Student: The target is FAD assembly factor SdhE, from Alphaproteobacteria.

Target sequence: MTDASRTPGSQSIPKGAARDSRRKKVLFRCWHRGMKEMDLLLGGFADAEIDSLDEKEMQELEHLLTAHDQDLYAWMTGRKPLPQEWDGPLYRRIIAYHEKAGPAGFSK

Starting minibinder sequence: MEELIKPQKKLLKSMGLDVNDVDVEEDEGNGLVYIFLKNSDLMAQAEKADPNDDNRFKVVLGLDAKDYIELEVDKDGIVEPKTDEYLDFIKRQ

The predicted pose of the binder on its target:
Amino acid sequence: MTDASRTPGSQSIPKGAARDSRRKKVLFRCWHRGMKEMDLLLGGFADAEIDSLDEKEMQELEHLLTAHDQDLYAWMTGRKPLPQEWDGPLYRRIIAYHEKAGPAGFSK
Amino acid sequence: MEELIKPQKKLLKSMGLDVNDVDVEEDEGNGLVYIFLKNSDLMAQAEKADPNDDNRFKVVLGLDAKDYIELEVDKDGIVEPKTDEYLDFIKRQ
């Protein structure tokens, strides 16, 4: 299969040298949550943005990953109001990312 | 640490992993355990295969978020997929 060749340039750079261990762990957690809808919402965002997050955004994301997936999904889809304790710049950045994808770019 | 009789210890034993070689992060709210090897890119996400069985786990074992295999393990080791697939994946380190 094409596991090692998914990113054409990745073979010319030492694995992990450009992305630190912490971001690798967070990216893995974003894609492997056990709920496919949350995998897509968090994993999709993280694929695009993980390397550009600053320290505060990383801390906020790591905290967000401790939330229950059923609640996260309900908040992110607007079915339940987001509690103030979870409202932050990183959360809003995730929402904005998916709003850019819109109906044309995001399958229901 | 030694006095803990948790699914995490059973999981590590089933996977043949030494507690000193890994970092374990619990996600109790979602029923998940993450295992990160200290000296490799190997990572795992695990949950109980049956809520009533502390000895059987579904495991995602990966070198990164997109390069992974799915396993099932019990108290005796890897049940699915067959051991050969697991060993082939591990050799890619």

Tutor: All the structures and outcomes here are computed predictions, with no binding measurements behind them.

Student: What happens with G62F, in the binder's fourth strand?

Tutor: It is predicted to be severely damaging. Binder Gly62 only grazes the target's Phe28, and with phenylalanine there, the complex cannot be modelled reliably. Glycine has just a hydrogen for a side chain, so it may leave room that the target needs to approach the strand. The starting design stays.

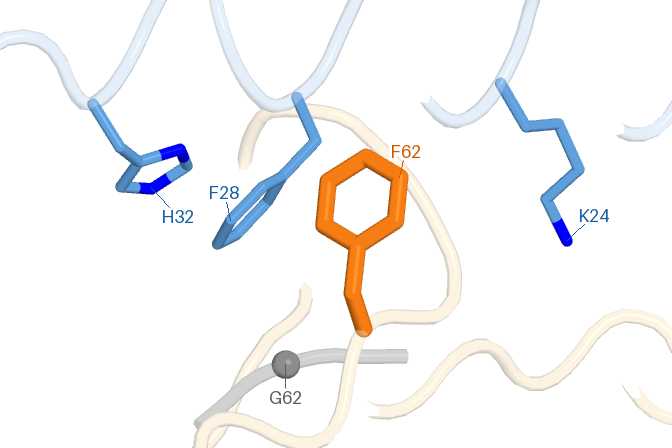
G62F beside target Lys24, Phe28 and His32, with the old side chain in gray, the new one in orange and target residues in blue. In every panel, a dashed line is a polar contact in that particular model; the discussion ignores those that don't recur across predictions.

Student: And Y68N, in the fifth strand?

Tutor: This too is predicted to be very damaging. Binder Tyr68 rests against target His32, whereas the asparagine mutant has no dependable placement on the target. A short amide probably cannot replace the broad surface that an aromatic ring offers histidine.

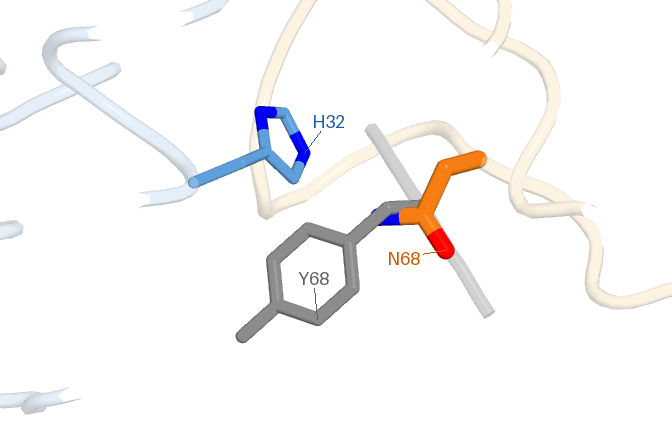
Y68N, shown with the target's His32.

Student: How does Q45F fare, in the third strand?

Tutor: It is predicted to be damaging. Binder Gln45 lies against target Phe28 and His32 and hydrogen-bonds to the His32 backbone. Phenylalanine keeps that packing and reaches target Arg33, while binder Val60 gains contact with Phe28. The hydrogen bond is gone, however, and the added packing apparently does not make up for it.

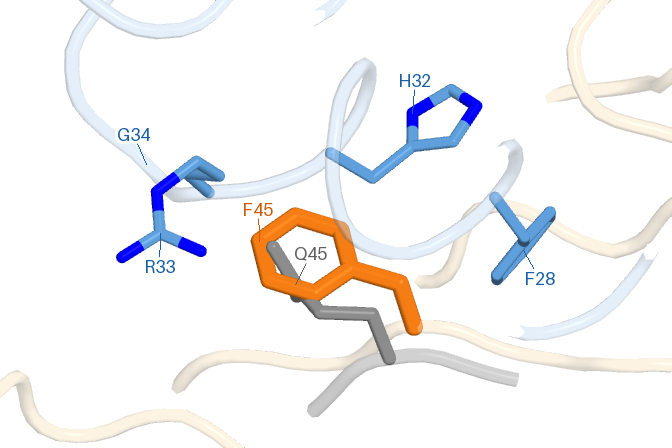
Q45F among target Phe28, His32, Arg33 and Gly34.

Student: Back at binder position 68, what does Y68Q do?

Tutor: Against the starting design, it is predicted to be damaging. Glutamine trades the ring's packing against target His32 for a hydrogen bond to it. Elsewhere, binder Asp27 gains a salt bridge to target Arg29, but binder Phe36 loses contact with that arginine. Binder Ala65 also gives up its contact with target Leu27 and its backbone hydrogen bond to His32. Both amide mutants suggest that the tyrosine ring helps seat the binder.

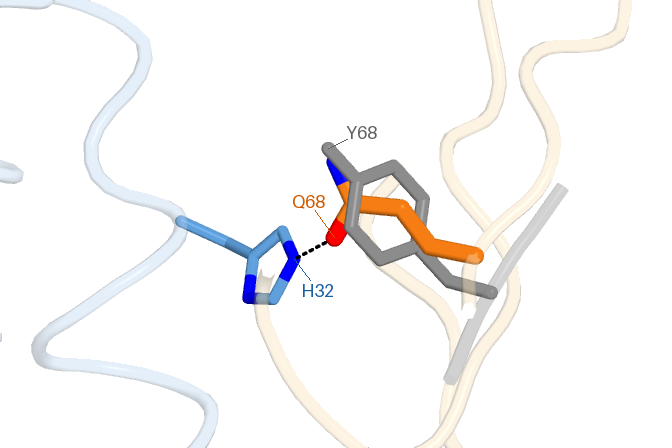
Y68Q next to target His32.

Student: What about D27N, in the first strand?

Tutor: The substitution is predicted to be advantageous, and this mutant becomes the best design so far. Binder Asp27 only skims target Arg33, Leu65 and Thr66, and asparagine is similarly loose beside Arg33, Leu65, Ala67 and His68. Binder Asn30 gains packing and a hydrogen bond with target Asp69, though it loses its bond to the Ala67 backbone, and binder Tyr34 gains contact with target His32. Removing the charge may help the neighboring loop settle.

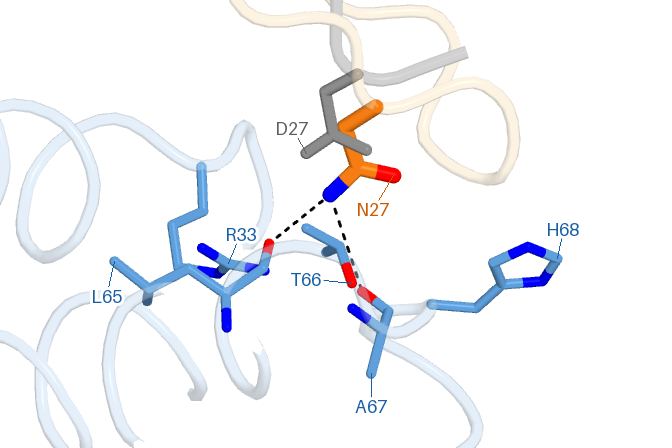
D27N with target Arg33, Leu65, Thr66, Ala67 and His68.

Student: With D27N carried forward, what does M43A do in the third strand?

Tutor: It is predicted to be strongly damaging. Binder Met43 spans target Lys25 and Phe28, but alanine reaches only Phe28. Binder Val60 also loses its packing with Phe28, as does binder Asn30 with target Asp69. New contacts, from binder Asp41 to target Lys24 and binder Gln45 to target His32, do not compensate. Methionine's long, flexible chain probably fills space that a methyl group leaves empty.

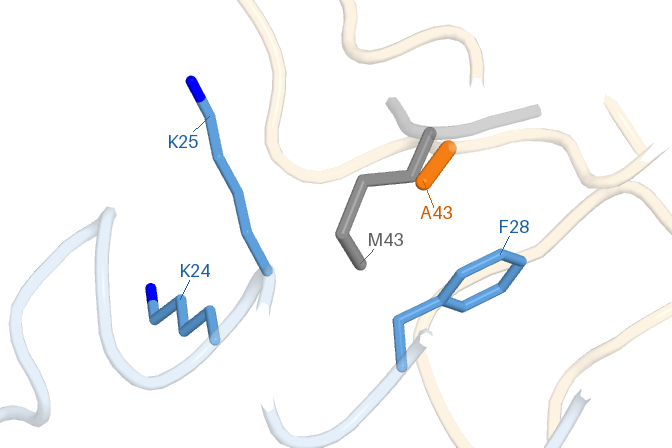
M43A beside target Lys24, Lys25 and Phe28.

Student: How about G29A, in the loop after the first strand?

Tutor: That is predicted to be advantageous, so it joins D27N in the best design so far. Binder Gly29 hardly meets target His68, while alanine sits against it. Binder Asn30 recovers its hydrogen bond to the target's Ala67 backbone and loses the one it had gained to Asp69. The methyl group plausibly adds useful contact, and it may also restrain the loop.

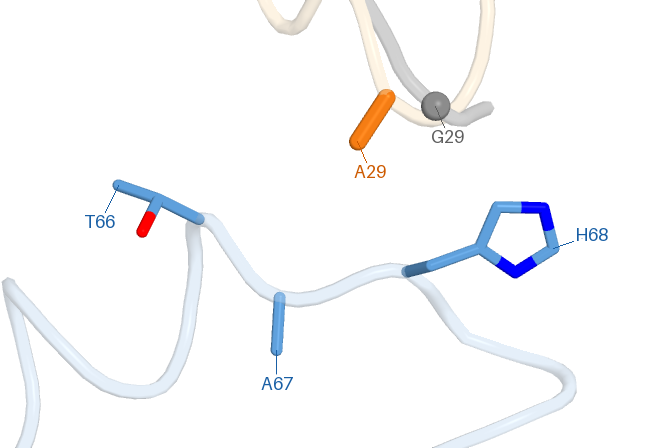
G29A near target Thr66, Ala67 and His68.

Student: What does N30E do in the same loop?

Tutor: It is predicted to be highly damaging. Binder Asn30 nestles against target His68 and Asp69 and hydrogen-bonds to the backbone at Ala67 and Asp69. Glutamate keeps the packing and the Asp69 bond, but loses the Ala67 bond and brings a negative charge close to Asp69. Repulsion and the loss of the amide's hydrogen-bond donor are both likely contributors.

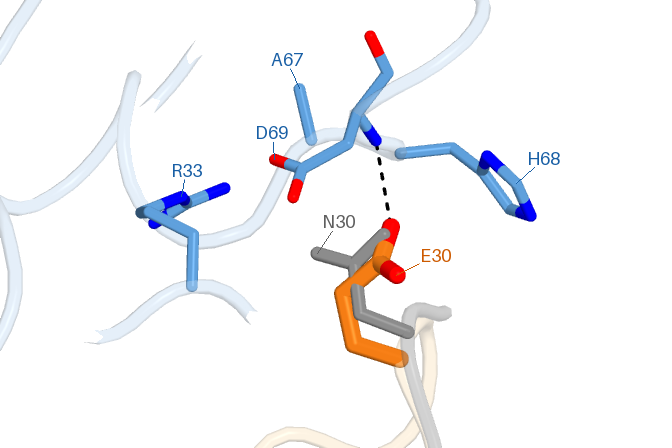
N30E with target Arg33, Ala67, His68 and Asp69.

Student: And N30H?

Tutor: Histidine is also predicted to be highly damaging, and the contacts do not explain why. It preserves asparagine's packing and backbone hydrogen bonds, and even adds a hydrogen bond to target Asp69. Negative charge therefore cannot be the whole story at this position. Both replacements are larger than asparagine, so its compact shape may matter.

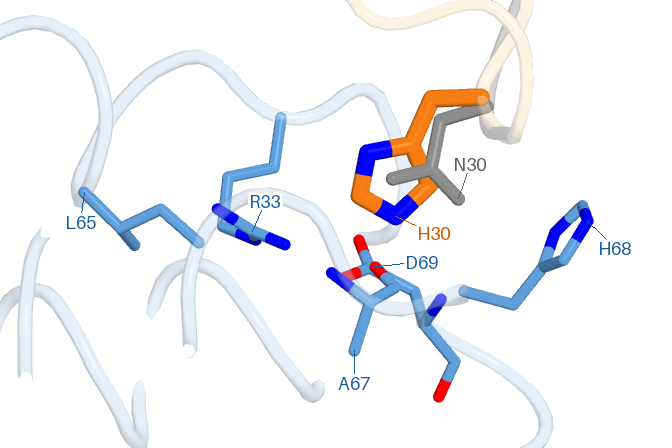
N30H among target Arg33, Leu65, Ala67, His68 and Asp69.

Student: What is the outcome for Y34E, in the second strand?

Tutor: It is predicted to be severely damaging. Binder Tyr34 lies across target Phe28 and Arg29 and hydrogen-bonds to the target's His32 backbone. With glutamate, no trustworthy bound arrangement emerges. A small, charged carboxylate seems a poor substitute for a ring that both covers surface and positions a hydroxyl group.

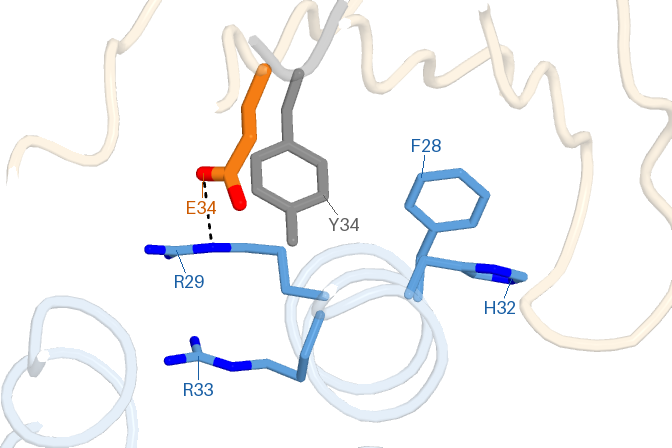
Y34E beside target Phe28, Arg29, His32 and Arg33.

Student: Further along that strand, what about F36E?

Tutor: The substitution is predicted to be very damaging. Binder Phe36 leans on target Lys25 and Arg29. Glutamate forms salt bridges with both and still packs against Lys25, but its neighbors suffer. Binder Leu32 loses target Arg33, and binder Tyr34 loses both target Phe28 and its bond to the His32 backbone. Lysine and arginine have long hydrocarbon stems, and here a ring against them appears to be worth more than an opposite charge.

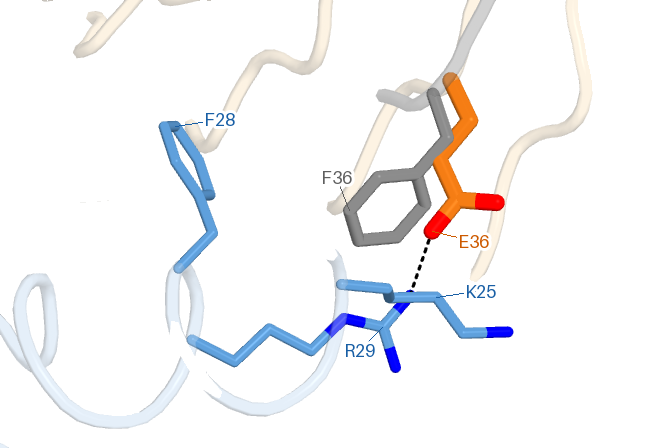
F36E with target Lys25, Phe28 and Arg29.

Student: How does K66N do, in the loop before the fifth strand?

Tutor: It is predicted to be damaging. Binder Lys66 runs along target Trp31 and forms a salt bridge with target Asp47. Asparagine does neither and merely brushes target Arg6 and Thr7, while binder Val60 loses contact with target Phe28. Lysine seems suited to this spot because it offers a hydrocarbon chain to the ring and a positive tip to the acid.

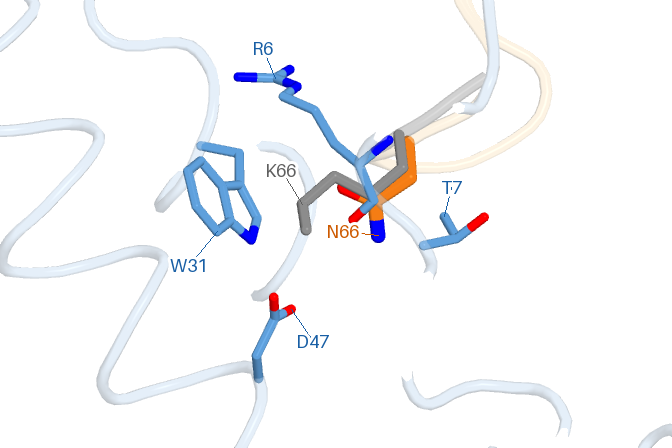
K66N, with the old binder laid onto the new pose, and target Arg6, Thr7, Trp31 and Asp47.

Student: Returning to binder position 43, what happens with M43Q?

Tutor: It is predicted to be strongly damaging. Where methionine fits against target Lys25 and Phe28, glutamine leaves the binder's placement uncertain. Glutamine is about as long as methionine but polar, so together with the alanine mutant, this suggests that the position needs both reach and hydrophobic character.

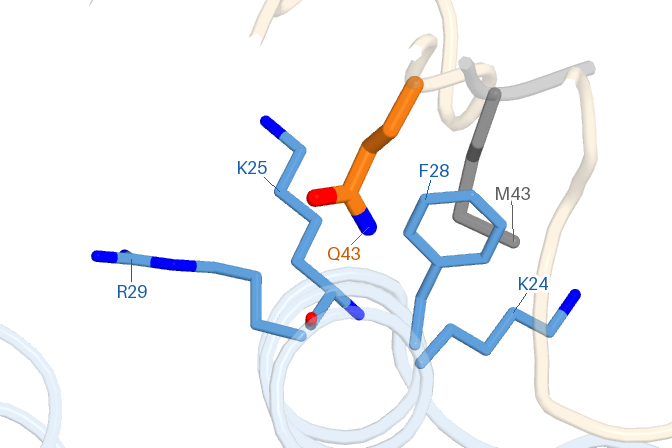
M43Q near target Lys24, Lys25, Phe28 and Arg29.

Student: And E25F, in the first strand?

Tutor: That is predicted to be severely damaging. Binder Glu25 makes a salt bridge with target Arg29, which phenylalanine cannot form, and the mutant yields no reliable model of the complex. The same arginine thus seems to favor an acid at binder position 25 and a ring at position 36.

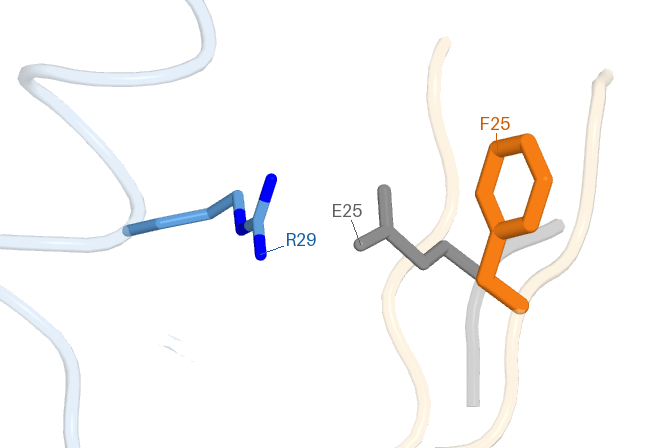
E25F, with the mutant laid onto the earlier design's pose, beside target Arg29.

Student: What does Y34W do?

Tutor: Tryptophan is predicted to be very damaging. Like the binder's tyrosine, it covers target Phe28 and Arg29, but the hydrogen bond to the target's His32 backbone disappears. Taken with the glutamate mutant, this points to a need for tyrosine's particular combination of ring and hydroxyl, although tryptophan's bulk could also contribute.

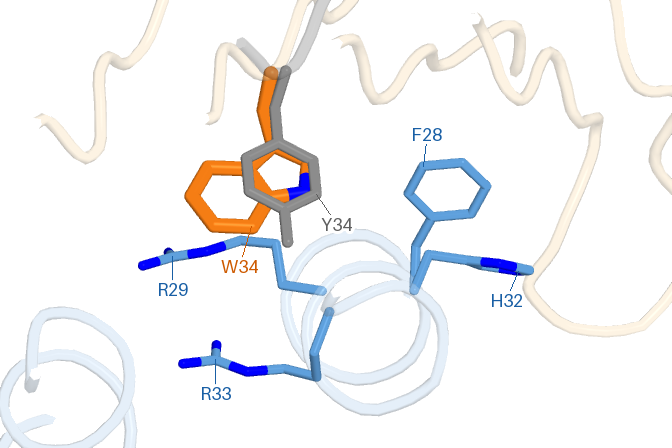
Y34W with target Phe28, Arg29, His32 and Arg33.

Student: How about Q45L?

Tutor: It is predicted to be highly damaging. Binder Gln45 contacts target Phe28 and His32 and bonds to the latter's backbone, whereas the leucine mutant finds no convincing position on the target. Neither leucine nor phenylalanine has a side chain that can make this hydrogen bond, which supports the idea that the amide matters. The best design so far still carries just D27N and G29A.

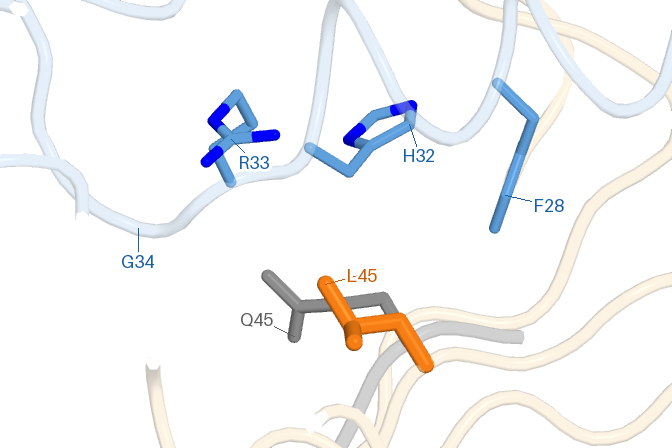
Q45L among target Phe28, His32, Arg33 and Gly34.

Student: What happens with Q8M, in the binder's first helix?

Tutor: It is predicted to be advantageous and is carried forward. Neither glutamine nor methionine makes lasting contact with the target here, so the contacts offer no explanation. Methionine might stabilize the binder's own fold, but that is conjecture.

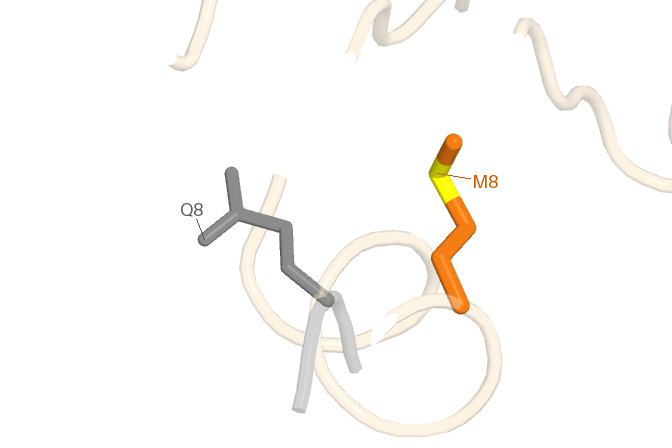
Q8M, with the old binder laid onto the new pose and no target residue close enough to be drawn.

Student: Which design is best overall?

Tutor: The one combining Q8M, D27N and G29A. It is predicted to be far better than the starting design, and its interface is modelled with confidence.

Final sequence: MEELIKPMKKLLKSMGLDVNDVDVEENEANGLVYIFLKNSDLMAQAEKADPNDDNRFKVVLGLDAKDYIELEVDKDGIVEPKTDEYLDFIKRQ

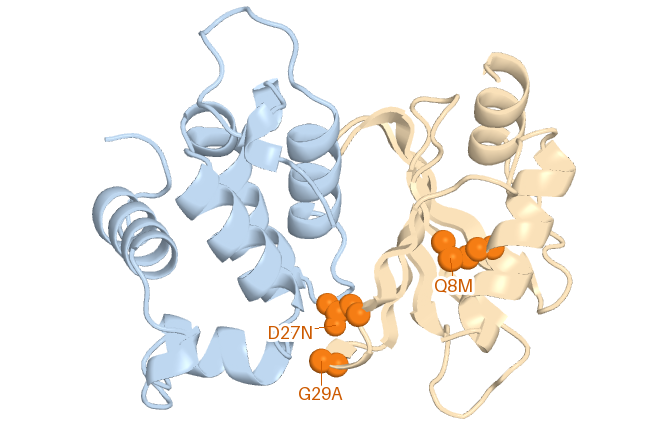
The whole final complex, with the target in pale blue, the binder in pale orange and the side chains changed by Q8M, D27N and G29A as orange spheres.

Student: So what does this target want from a binder?

Tutor: The predictions favor a face of strands fitted closely around target Phe28, Arg29 and His32. On the binder, Tyr34 and Gln45 combine packing with hydrogen bonds to the target's backbone. Around them, the preference is for a long hydrophobic side chain at 43, aromatic rings at 36 and 68, and glycine at 62. Binder Glu25 pairs with target Arg29, and binder Lys66 serves both target Trp31 and Asp47. Binder Asp23, Leu32, Val60 and Ala65 also make contacts, though no mutant tests them.

Toward the target's stretch from Leu65 to Asp69, the predictions favor small, neutral binder residues: Asn27, which hydrogen-bonds to the Leu65 backbone in the final model, Ala29 against target His68, and Asn30 along the adjacent backbone. Away from the interface, they prefer methionine at binder position 8.

They disfavor extra bulk at binder positions 30 and 62, glutamate at 30, 34 or 36, a short or polar side chain at 43, amides at 68, and losing the charges at 25 and 66. They also weigh against giving up a hydrogen bond to the target's His32 backbone in exchange for more hydrophobic surface.